A nanobody against a DRTGG domain-containing protein

The surface covered by the nanobody was built from short helices and their adjoining loops, with exposed leucine, isoleucine, alanine and valine in the middle and acidic side chains along one edge. It belonged to a DRTGG domain-containing protein from an Armatimonadota bacterium. All the structures and outcomes described here were computed, and none was measured in an experiment.

The target sequence: MRWSDLVAALDATEAVSAPDFEFENCAAADLLSDILGTDKEDFVILTGQASPQAIRTAIAVGALGMVVVRGKHLPAETIALAENHGVPLAVTRLRMFETCVTAGEHLWTSPSIKS

The starting nanobody: EVQLVESGGGLVQPGGSLRLSCAASGRISSIGIMGWYRQAPGKGRELVAGILTSDGLTGYADSVKGRFTISRDNAKNTLYLQMNSLRPEDTAVYYCAFKKYEYRGGLRERYDYWGQGTLVTVSS

Predicted starting complex, target first:
Amino acid sequence: MRWSDLVAALDATEAVSAPDFEFENCAAADLLSDILGTDKEDFVILTGQASPQAIRTAIAVGALGMVVVRGKHLPAETIALAENHGVPLAVTRLRMFETCVTAGEHLWTSPSIKS
Amino acid sequence: EVQLVESGGGLVQPGGSLRLSCAASGRISSIGIMGWYRQAPGKGRELVAGILTSDGLTGYADSVKGRFTISRDNAKNTLYLQMNSLRPEDTAVYYCAFKKYEYRGGLRERYDYWGQGTLVTVSS
Repeated sequence: MRWSDLVAALDATEAVSAPDFEFENCAAADLLSDILGTDKEDFVILTGQASPQAIRTAIAVGALGMVVVRGKHLPAETIALAENHGVPLAVTRLRMFETCVTAGEHLWTSPSIKS
Repeated sequence: EVQLVESGGGLVQPGGSLRLSCAASGRISSIGIMGWYRQAPGKGRELVAGILTSDGLTGYADSVKGRFTISRDNAKNTLYLQMNSLRPEDTAVYYCAFKKYEYRGGLRERYDYWGQGTLVTVSS
């Protein structure tokens, strides 16, 4: 799935843009500690967290990008940290459940990829 | 440049405890993860626990939550794993790791530093 396709599907607004990229997984969590416990690679984070700590967590786990749900206002410090490190960052008005369903429909419903 | 040396592995009976240590040398970035991974015979290496170098936030694999505790002594540049209520399925080589990522021109570059591993055997 391409980042641009996810942003479009979520009707998201990019706070920090980047060249388009492909990804195969999402990690959805409102607790940043759960993201640290994941053993996924090449994933986009879906979270309700808008703090600079969320960006530090994303950088530390090597996330390809991050989507903040519920249309939350991103503090200037959060945007600056993501921009300074080149972390793709977007905001959707969708709530967590709808965001996860939408992302999952694009990631897991392809018959040519799924066994 | 970063070197990691594990110690504290050994043979322990089910229900027992061990404390692993990892001495780090070299520069540990302010944004990164120090962590413990394990590899059982015939299996891939898996995450056990991690701690953010920026603020000490911890995370655990579901299989070890409530039994294992990761901690870091920044002054000694040492990472710990306290392992309690050990089970036979915890038998593995345990590796200390430091991971960081740098984002460059839309590319993500990973830097992984690993220790040599320390064997933990849980057997009656």

Residues were numbered sequentially along each chain, without an antibody numbering scheme. Every mutation was made in the nanobody, and each mutant was compared with the parent sequence, meaning the best design up to that point.

The first mutant had arginine in place of Tyr103, a CDR3 residue that lay against the target's Ile59 and Val87 and hydrogen-bonded to the backbone of Ala63. It ranked lower. The arginine bonded to the target backbone at Glu83 and Asn84 instead, and the nanobody's Arg108 lost its salt bridge to Asp42. A flexible, charged chain was probably a poor substitute for a ring on this nonpolar patch.

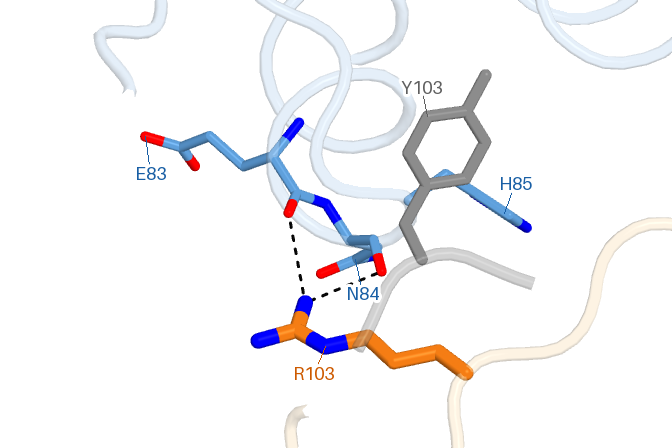
Arginine (orange) in place of Tyr103 (gray) near the target's Glu83, Asn84 and His85 (blue), with the old binder laid onto the new pose. Throughout, dashed lines are the polar contacts of just the one model drawn; the text counts only contacts that most of the models share.

In CDR2, asparagine was tried in place of Asp55, which hydrogen-bonded to the target's Gln53. The mutation was predicted to be neutral. Asparagine merely rested against Gln53, but the neighboring nanobody residue Ser54 took up a hydrogen bond to it, perhaps making good the loss.

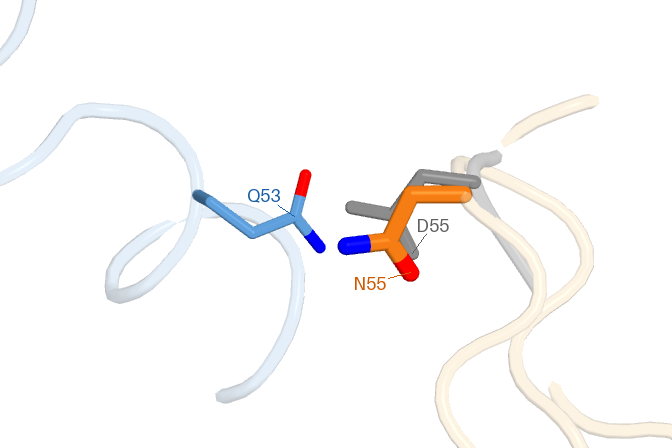
Asparagine in place of Asp55, with the target's Gln53.

Next came leucine in place of Ile31, the CDR1 residue touching the target's Ile59. This mutant ranked higher and became the parent sequence. Leucine kept that contact and also reached the target's Arg56 and His85. It branches one carbon farther from the backbone than isoleucine, which may have let the same nonpolar bulk cover more of the surface.

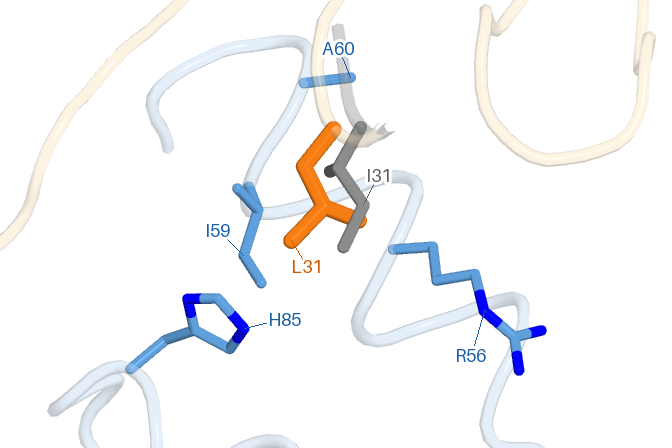
Leucine in place of Ile31, with the target's Arg56, Ile59, Ala60 and His85.

Phenylalanine then went in place of Arg108 in CDR3. The arginine formed a salt bridge with the target's Asp42, hydrogen-bonded to the backbone of Gly62 and lay along Leu64. The mutation was predicted to be strongly deleterious, and the mutant could not be placed reliably on the target. A phenyl ring has neither a charge nor a hydrogen-bond donor, so it presumably left both polar partners unsatisfied.

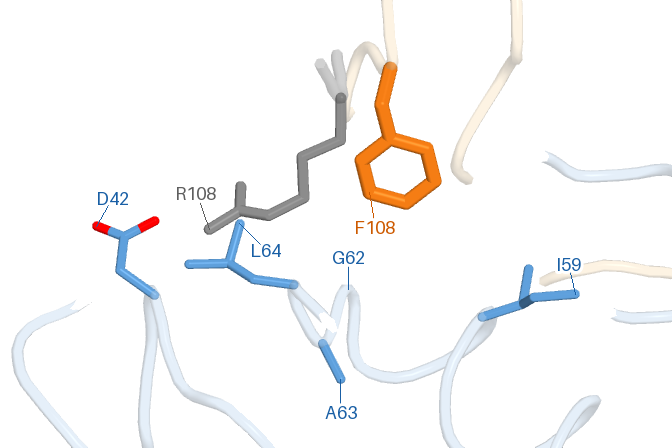
Phenylalanine in place of Arg108, laid onto the earlier design's pose near the target's Asp42, Gly62 and Leu64.

Another CDR3 mutant carried phenylalanine in place of Tyr101, which covered the target's Ala60, Val61 and Gly62. It ranked about level with the parent sequence. Phenylalanine covered the same residues, suggesting that the tyrosine hydroxyl had contributed little.

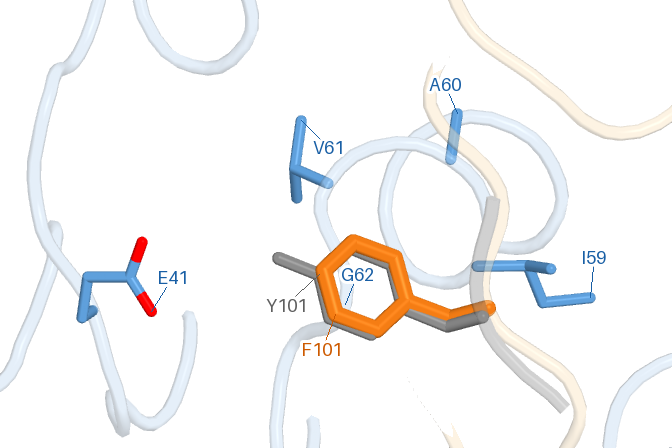
Phenylalanine in place of Tyr101, with the target's Ala60, Val61 and Gly62.

Leu52 of CDR2 sat against the target's Leu36 and Thr57. With phenylalanine in place of Leu52, the design ranked lower. The ring added contacts with the target's Ser33, Ala60 and Val61, but the nanobody's Leu47 came away from Asp39 and its Leu57 from Leu36. The extra bulk seemed to gain local contact at the expense of the surrounding fit.

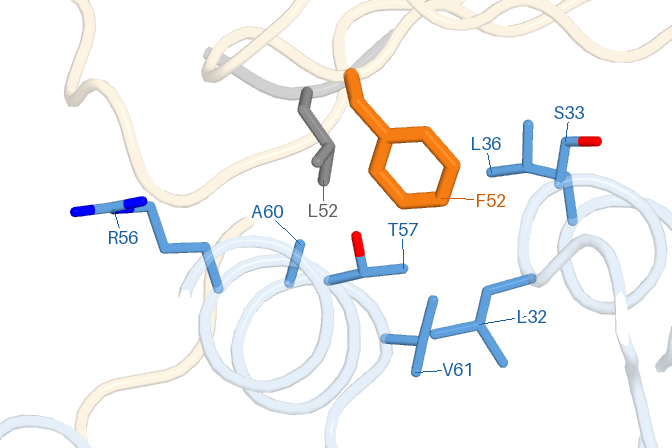
Phenylalanine in place of Leu52, with the target's Ser33, Leu36, Thr57, Ala60 and Val61.

Glutamate was introduced in place of Gly59, a CDR2 residue that only grazed the target's Ser33, Leu36 and Gly37. This was predicted to be deleterious. Although the glutamate met Leu36 and hydrogen-bonded to the backbone of Gly37, the nanobody's framework residue Leu47 lost its hold on Gly37 and Asp39. There was probably too little room here for a long side chain.

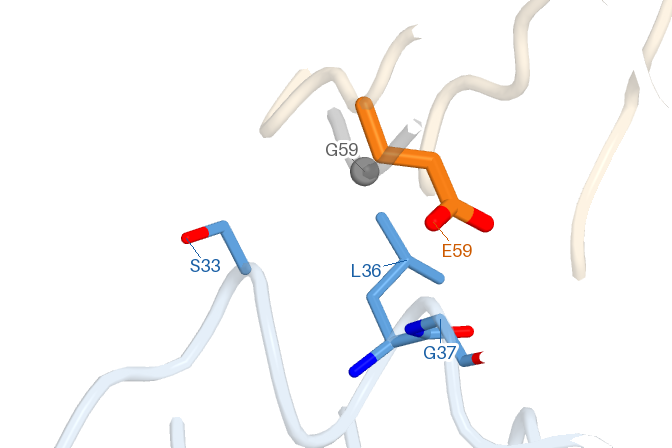
Glutamate in place of the nanobody's Gly59, with the target's Ser33, Leu36 and Gly37.

The next mutation put tyrosine in place of Arg110, the CDR3 partner in a salt bridge with the target's Glu41. The ranking was essentially unchanged. Tyrosine settled against the target's Ile59 and Gly62 and bonded to the Ile59 backbone, while the nanobody's Tyr101 moved over to Ile59 and His85. The new contacts apparently balanced those given up.

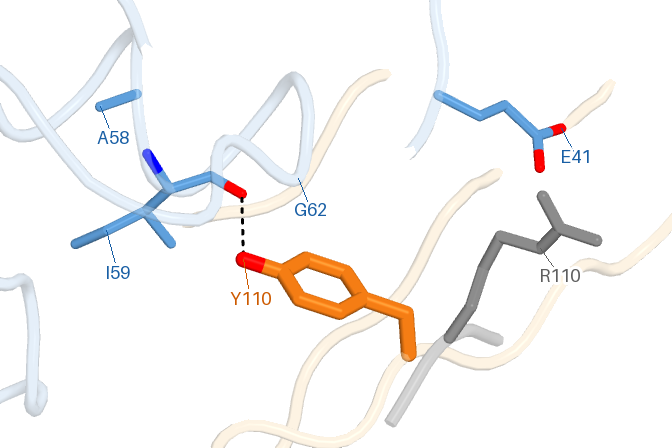
Tyrosine in place of Arg110, with the target's Glu41, Ile59 and Gly62.

Threonine was tried in place of Arg108, removing the side chain that reached the target's Asp42, Gly62 and Leu64. The mutant ranked lower. Threonine retained only the contact with Leu64. Together with the phenylalanine result, this suggested that the position needed arginine's reach and polar tip.

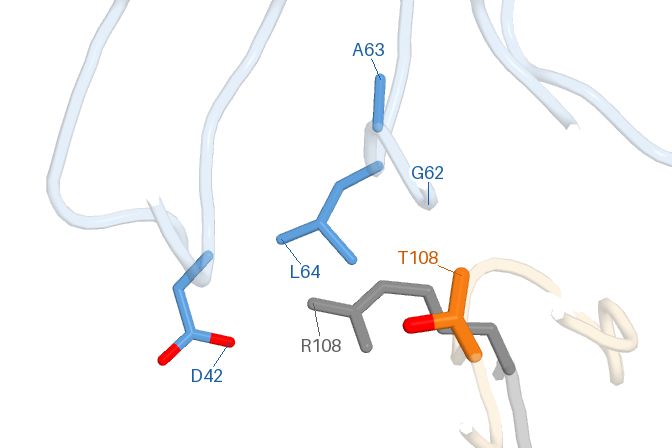
Threonine in place of Arg108, with the target's Asp42, Gly62 and Leu64.

Next door in CDR3, lysine went in place of Leu107, which had no consistent contact with the target. The mutation was predicted to be beneficial, and this mutant became the parent sequence. Lysine had no consistent contact either. The nanobody's Ile33 regained the target's Leu36 and Val61, while Tyr103 left its earlier partners for Asn84. These contacts did not clearly explain the gain, though lysine generally suits an exposed position better than leucine does.

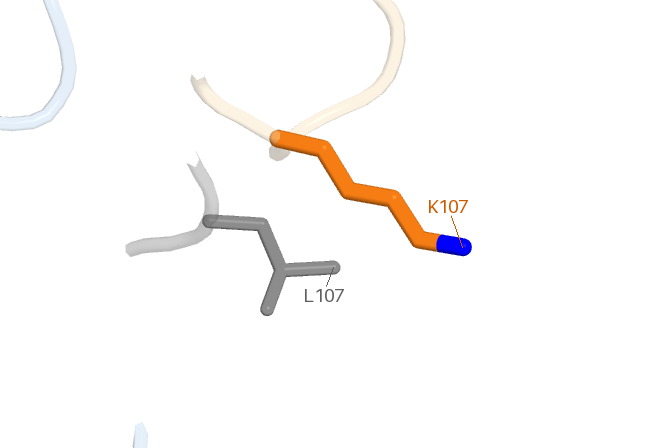
Lysine in place of Leu107, with the old binder laid onto the new pose and no target residue close enough to be drawn.

Gly50 of CDR2 made only glancing contact with the target's Leu36. A mutant with tyrosine in place of Gly50 ranked far lower. The ring pressed against the target's Ser33 and Leu36, the nanobody shifted its pose, and its Leu52 lost both Leu36 and Thr57. The glycine had probably been leaving space for the target helix to approach.

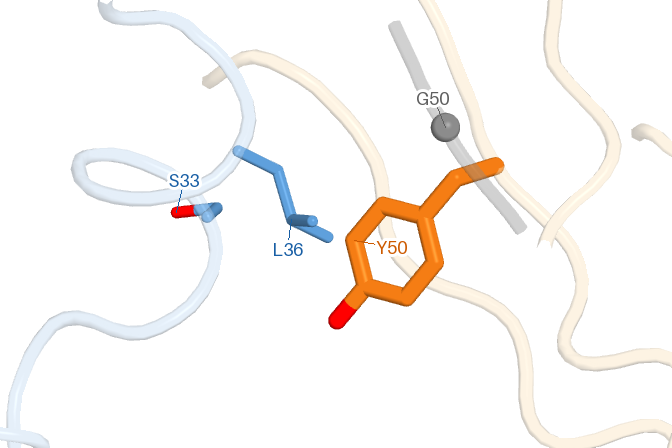
Tyrosine in place of Gly50, with the target's Ser33 and Leu36.

Asparagine followed in place of Ser54, a CDR2 residue that just brushed the target's Arg56. The prediction was that this was deleterious. Asparagine hydrogen-bonded to the target's Gln53 and leaned on Arg56, but the nanobody's Ile33 lost Val61 and its Leu52 lost Thr57. A polar gain at the rim may not have repaid the looser nonpolar center.

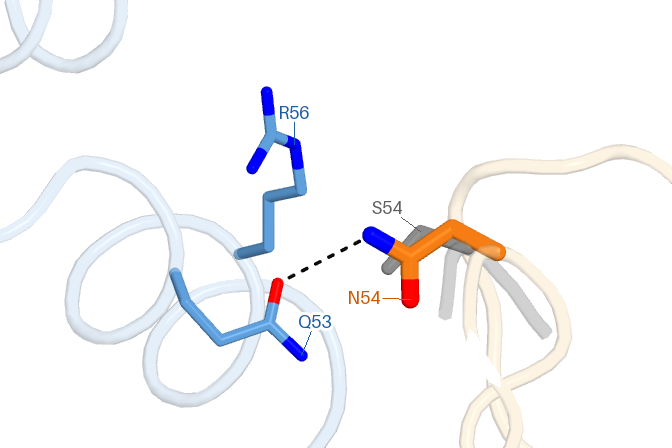
Asparagine in place of Ser54, with the target's Gln53 and Arg56.

Farther along CDR2, arginine was put in place of Thr58, which scarcely met the target's Ser33 and Leu36. The mutation was predicted to be neutral. Arginine stayed just as distant from both, so its extra length and charge probably faced the solvent.

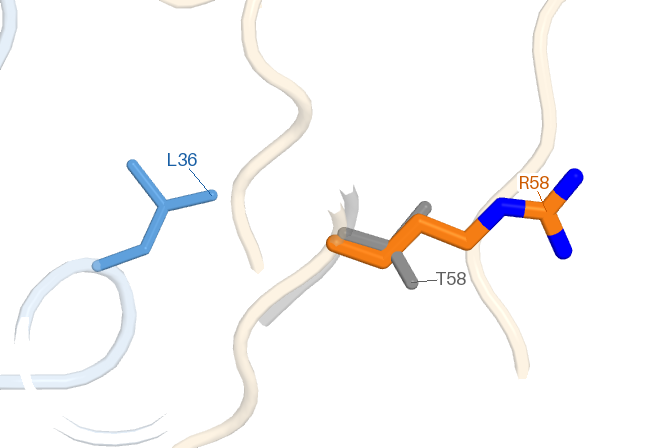
Arginine in place of the nanobody's Thr58, with the target's Leu36.

Leucine was then tried in place of Gly59, the glycine skimming the target's Ser33, Leu36 and Gly37. This mutant ranked far below the parent sequence. Leucine touched Leu36 and Gly37, but the nanobody's Leu47 was again parted from Gly37, and its Ile33 and Leu52 also lost contacts. Since both a charged and a nonpolar replacement had ranked lower, size was the likely obstacle.

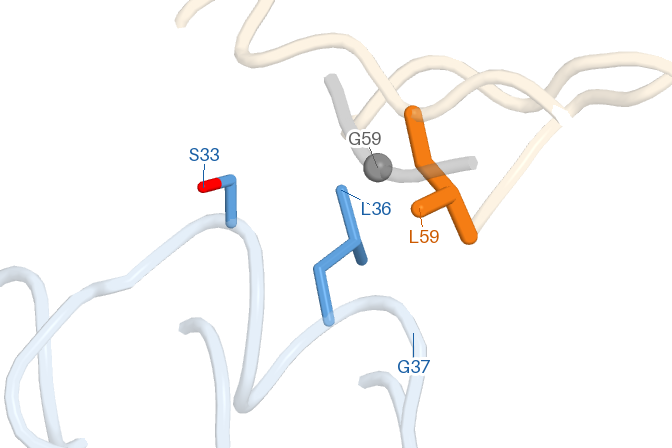
Leucine in place of the nanobody's Gly59, with the target's Ser33, Leu36 and Gly37.

The following mutant had serine in place of Asp55. In the parent sequence at this stage, the aspartate lay against the target's Gln53, hydrogen-bonded to it and formed a salt bridge with Arg56. The mutant ranked lower. Serine kept only the hydrogen bond. The lost charge may have mattered, but uncharged asparagine had been tolerated in an earlier parent lacking that bridge, so serine's shorter reach could also have been responsible.

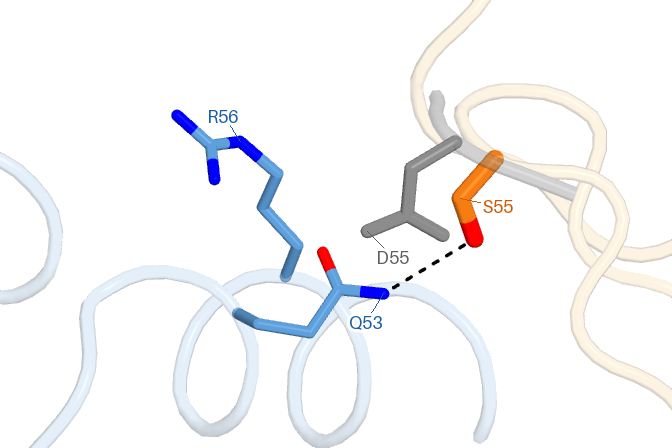
Serine in place of Asp55, with the target's Gln53 and Arg56.

Glycine in place of Leu52 removed the side chain resting on the target's Leu36 and Thr57. This was predicted to be severely deleterious, and no dependable binding pose emerged. The deletion presumably left a hole in the nonpolar center. With phenylalanine also disfavored, the site appeared to suit something close to leucine in size.

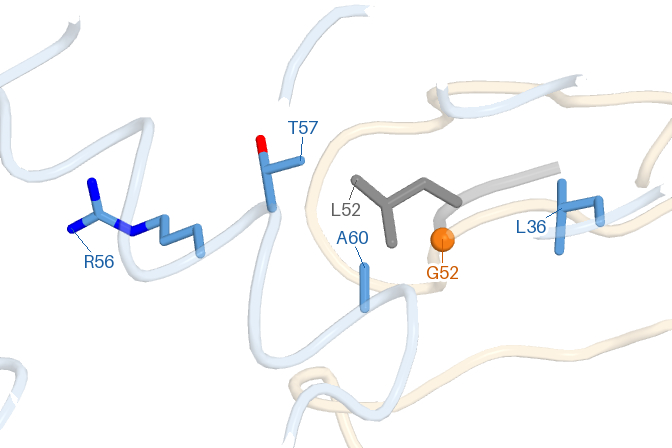
Glycine in place of Leu52, with the target's Leu36, Arg56, Thr57 and Ala60.

Back in CDR3, threonine went in place of Tyr101, whose ring lay over the target's Ala60, Val61 and Gly62. The mutant ranked higher and was carried forward as the parent sequence. Threonine nestled against the target's Ile59 and Gly62 and hydrogen-bonded to the Ile59 backbone. The nanobody's Arg110 gave up Glu41 and bonded to the backbone of Ala60 and Val61. Removing the ring, which phenylalanine had preserved, probably opened this helix end to hydrogen-bond donors.

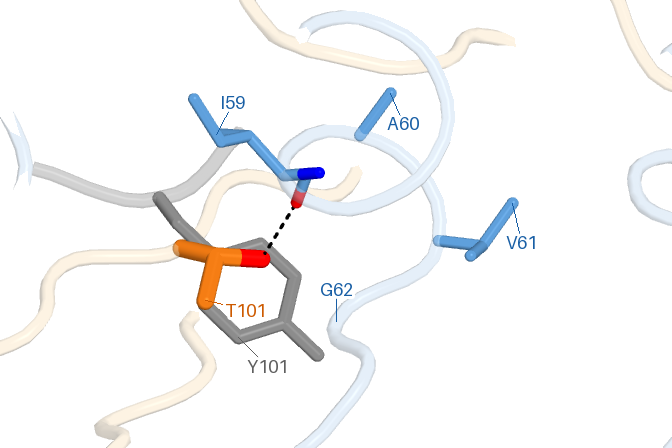
Threonine in place of Tyr101, with the target's Ile59, Ala60, Val61 and Gly62.

Glutamate was also tried in place of Lys100, a CDR3 residue with no lasting target contact. The mutation was predicted to be neutral. Glutamate likewise stayed clear of the target, which probably explained why reversing the charge mattered so little.

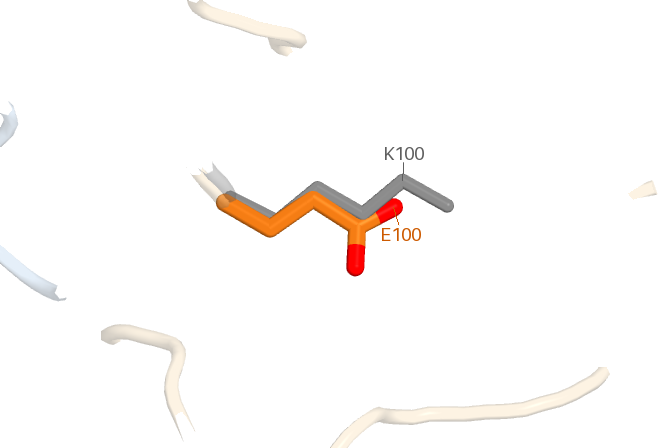
Glutamate in place of Lys100, with no target residue close enough to be drawn.

The best design overall thus carried leucine in place of Ile31, threonine in place of Tyr101 and lysine in place of Leu107. It ranked far higher than the starting nanobody, and its interface was predicted with confidence.

Its sequence: EVQLVESGGGLVQPGGSLRLSCAASGRISSLGIMGWYRQAPGKGRELVAGILTSDGLTGYADSVKGRFTISRDNAKNTLYLQMNSLRPEDTAVYYCAFKKTEYRGGKRERYDYWGQGTLVTVSS

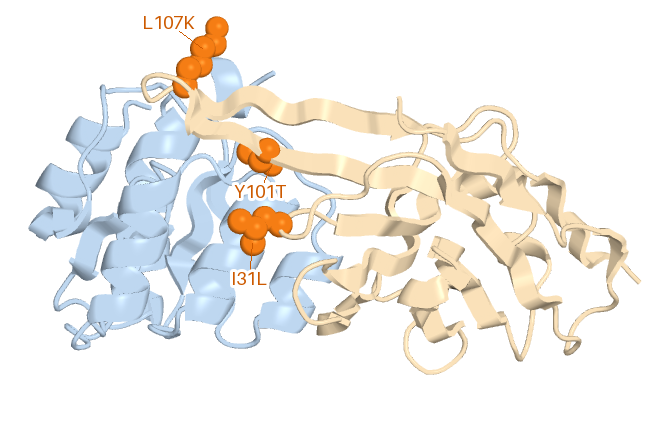
The whole final complex, with the target in pale blue, the nanobody in pale orange and the side chains that differ from the start as orange spheres.

Taken together, the predictions favored closely fitted nonpolar side chains over the target's helices: leucine at nanobody position 52 against Leu36 and Thr57, leucine at 31 against Arg56, Ile59 and His85, and tyrosine at 103 over Ile59 and the stretch from His85 to Pro88. The nanobody's Ile33, Leu47 and Leu57 completed this surface, although they were never varied.

Around it, the predictions favored polar groups that could reach specific partners. These were arginine at 108 for the target's Asp42 and Gly62 backbone, aspartate at 55 for Gln53 and Arg56, and a small threonine at 101 for the Ile59 backbone. The untested framework residue Lys65 paired with the target's Asp34. Lysine was preferred to leucine at 107, away from the interface, while positions 58, 100 and 110 each tolerated the substitution tried.

The changes to avoid, by these predictions, were adding bulk at the nanobody's Gly50, Gly59 or Ser54, enlarging or removing the Leu52 side chain, shortening Asp55, and giving up Tyr103 or Arg108. On this target, extra contacts at a mutated residue often came with a lower ranking when its neighbors lost theirs.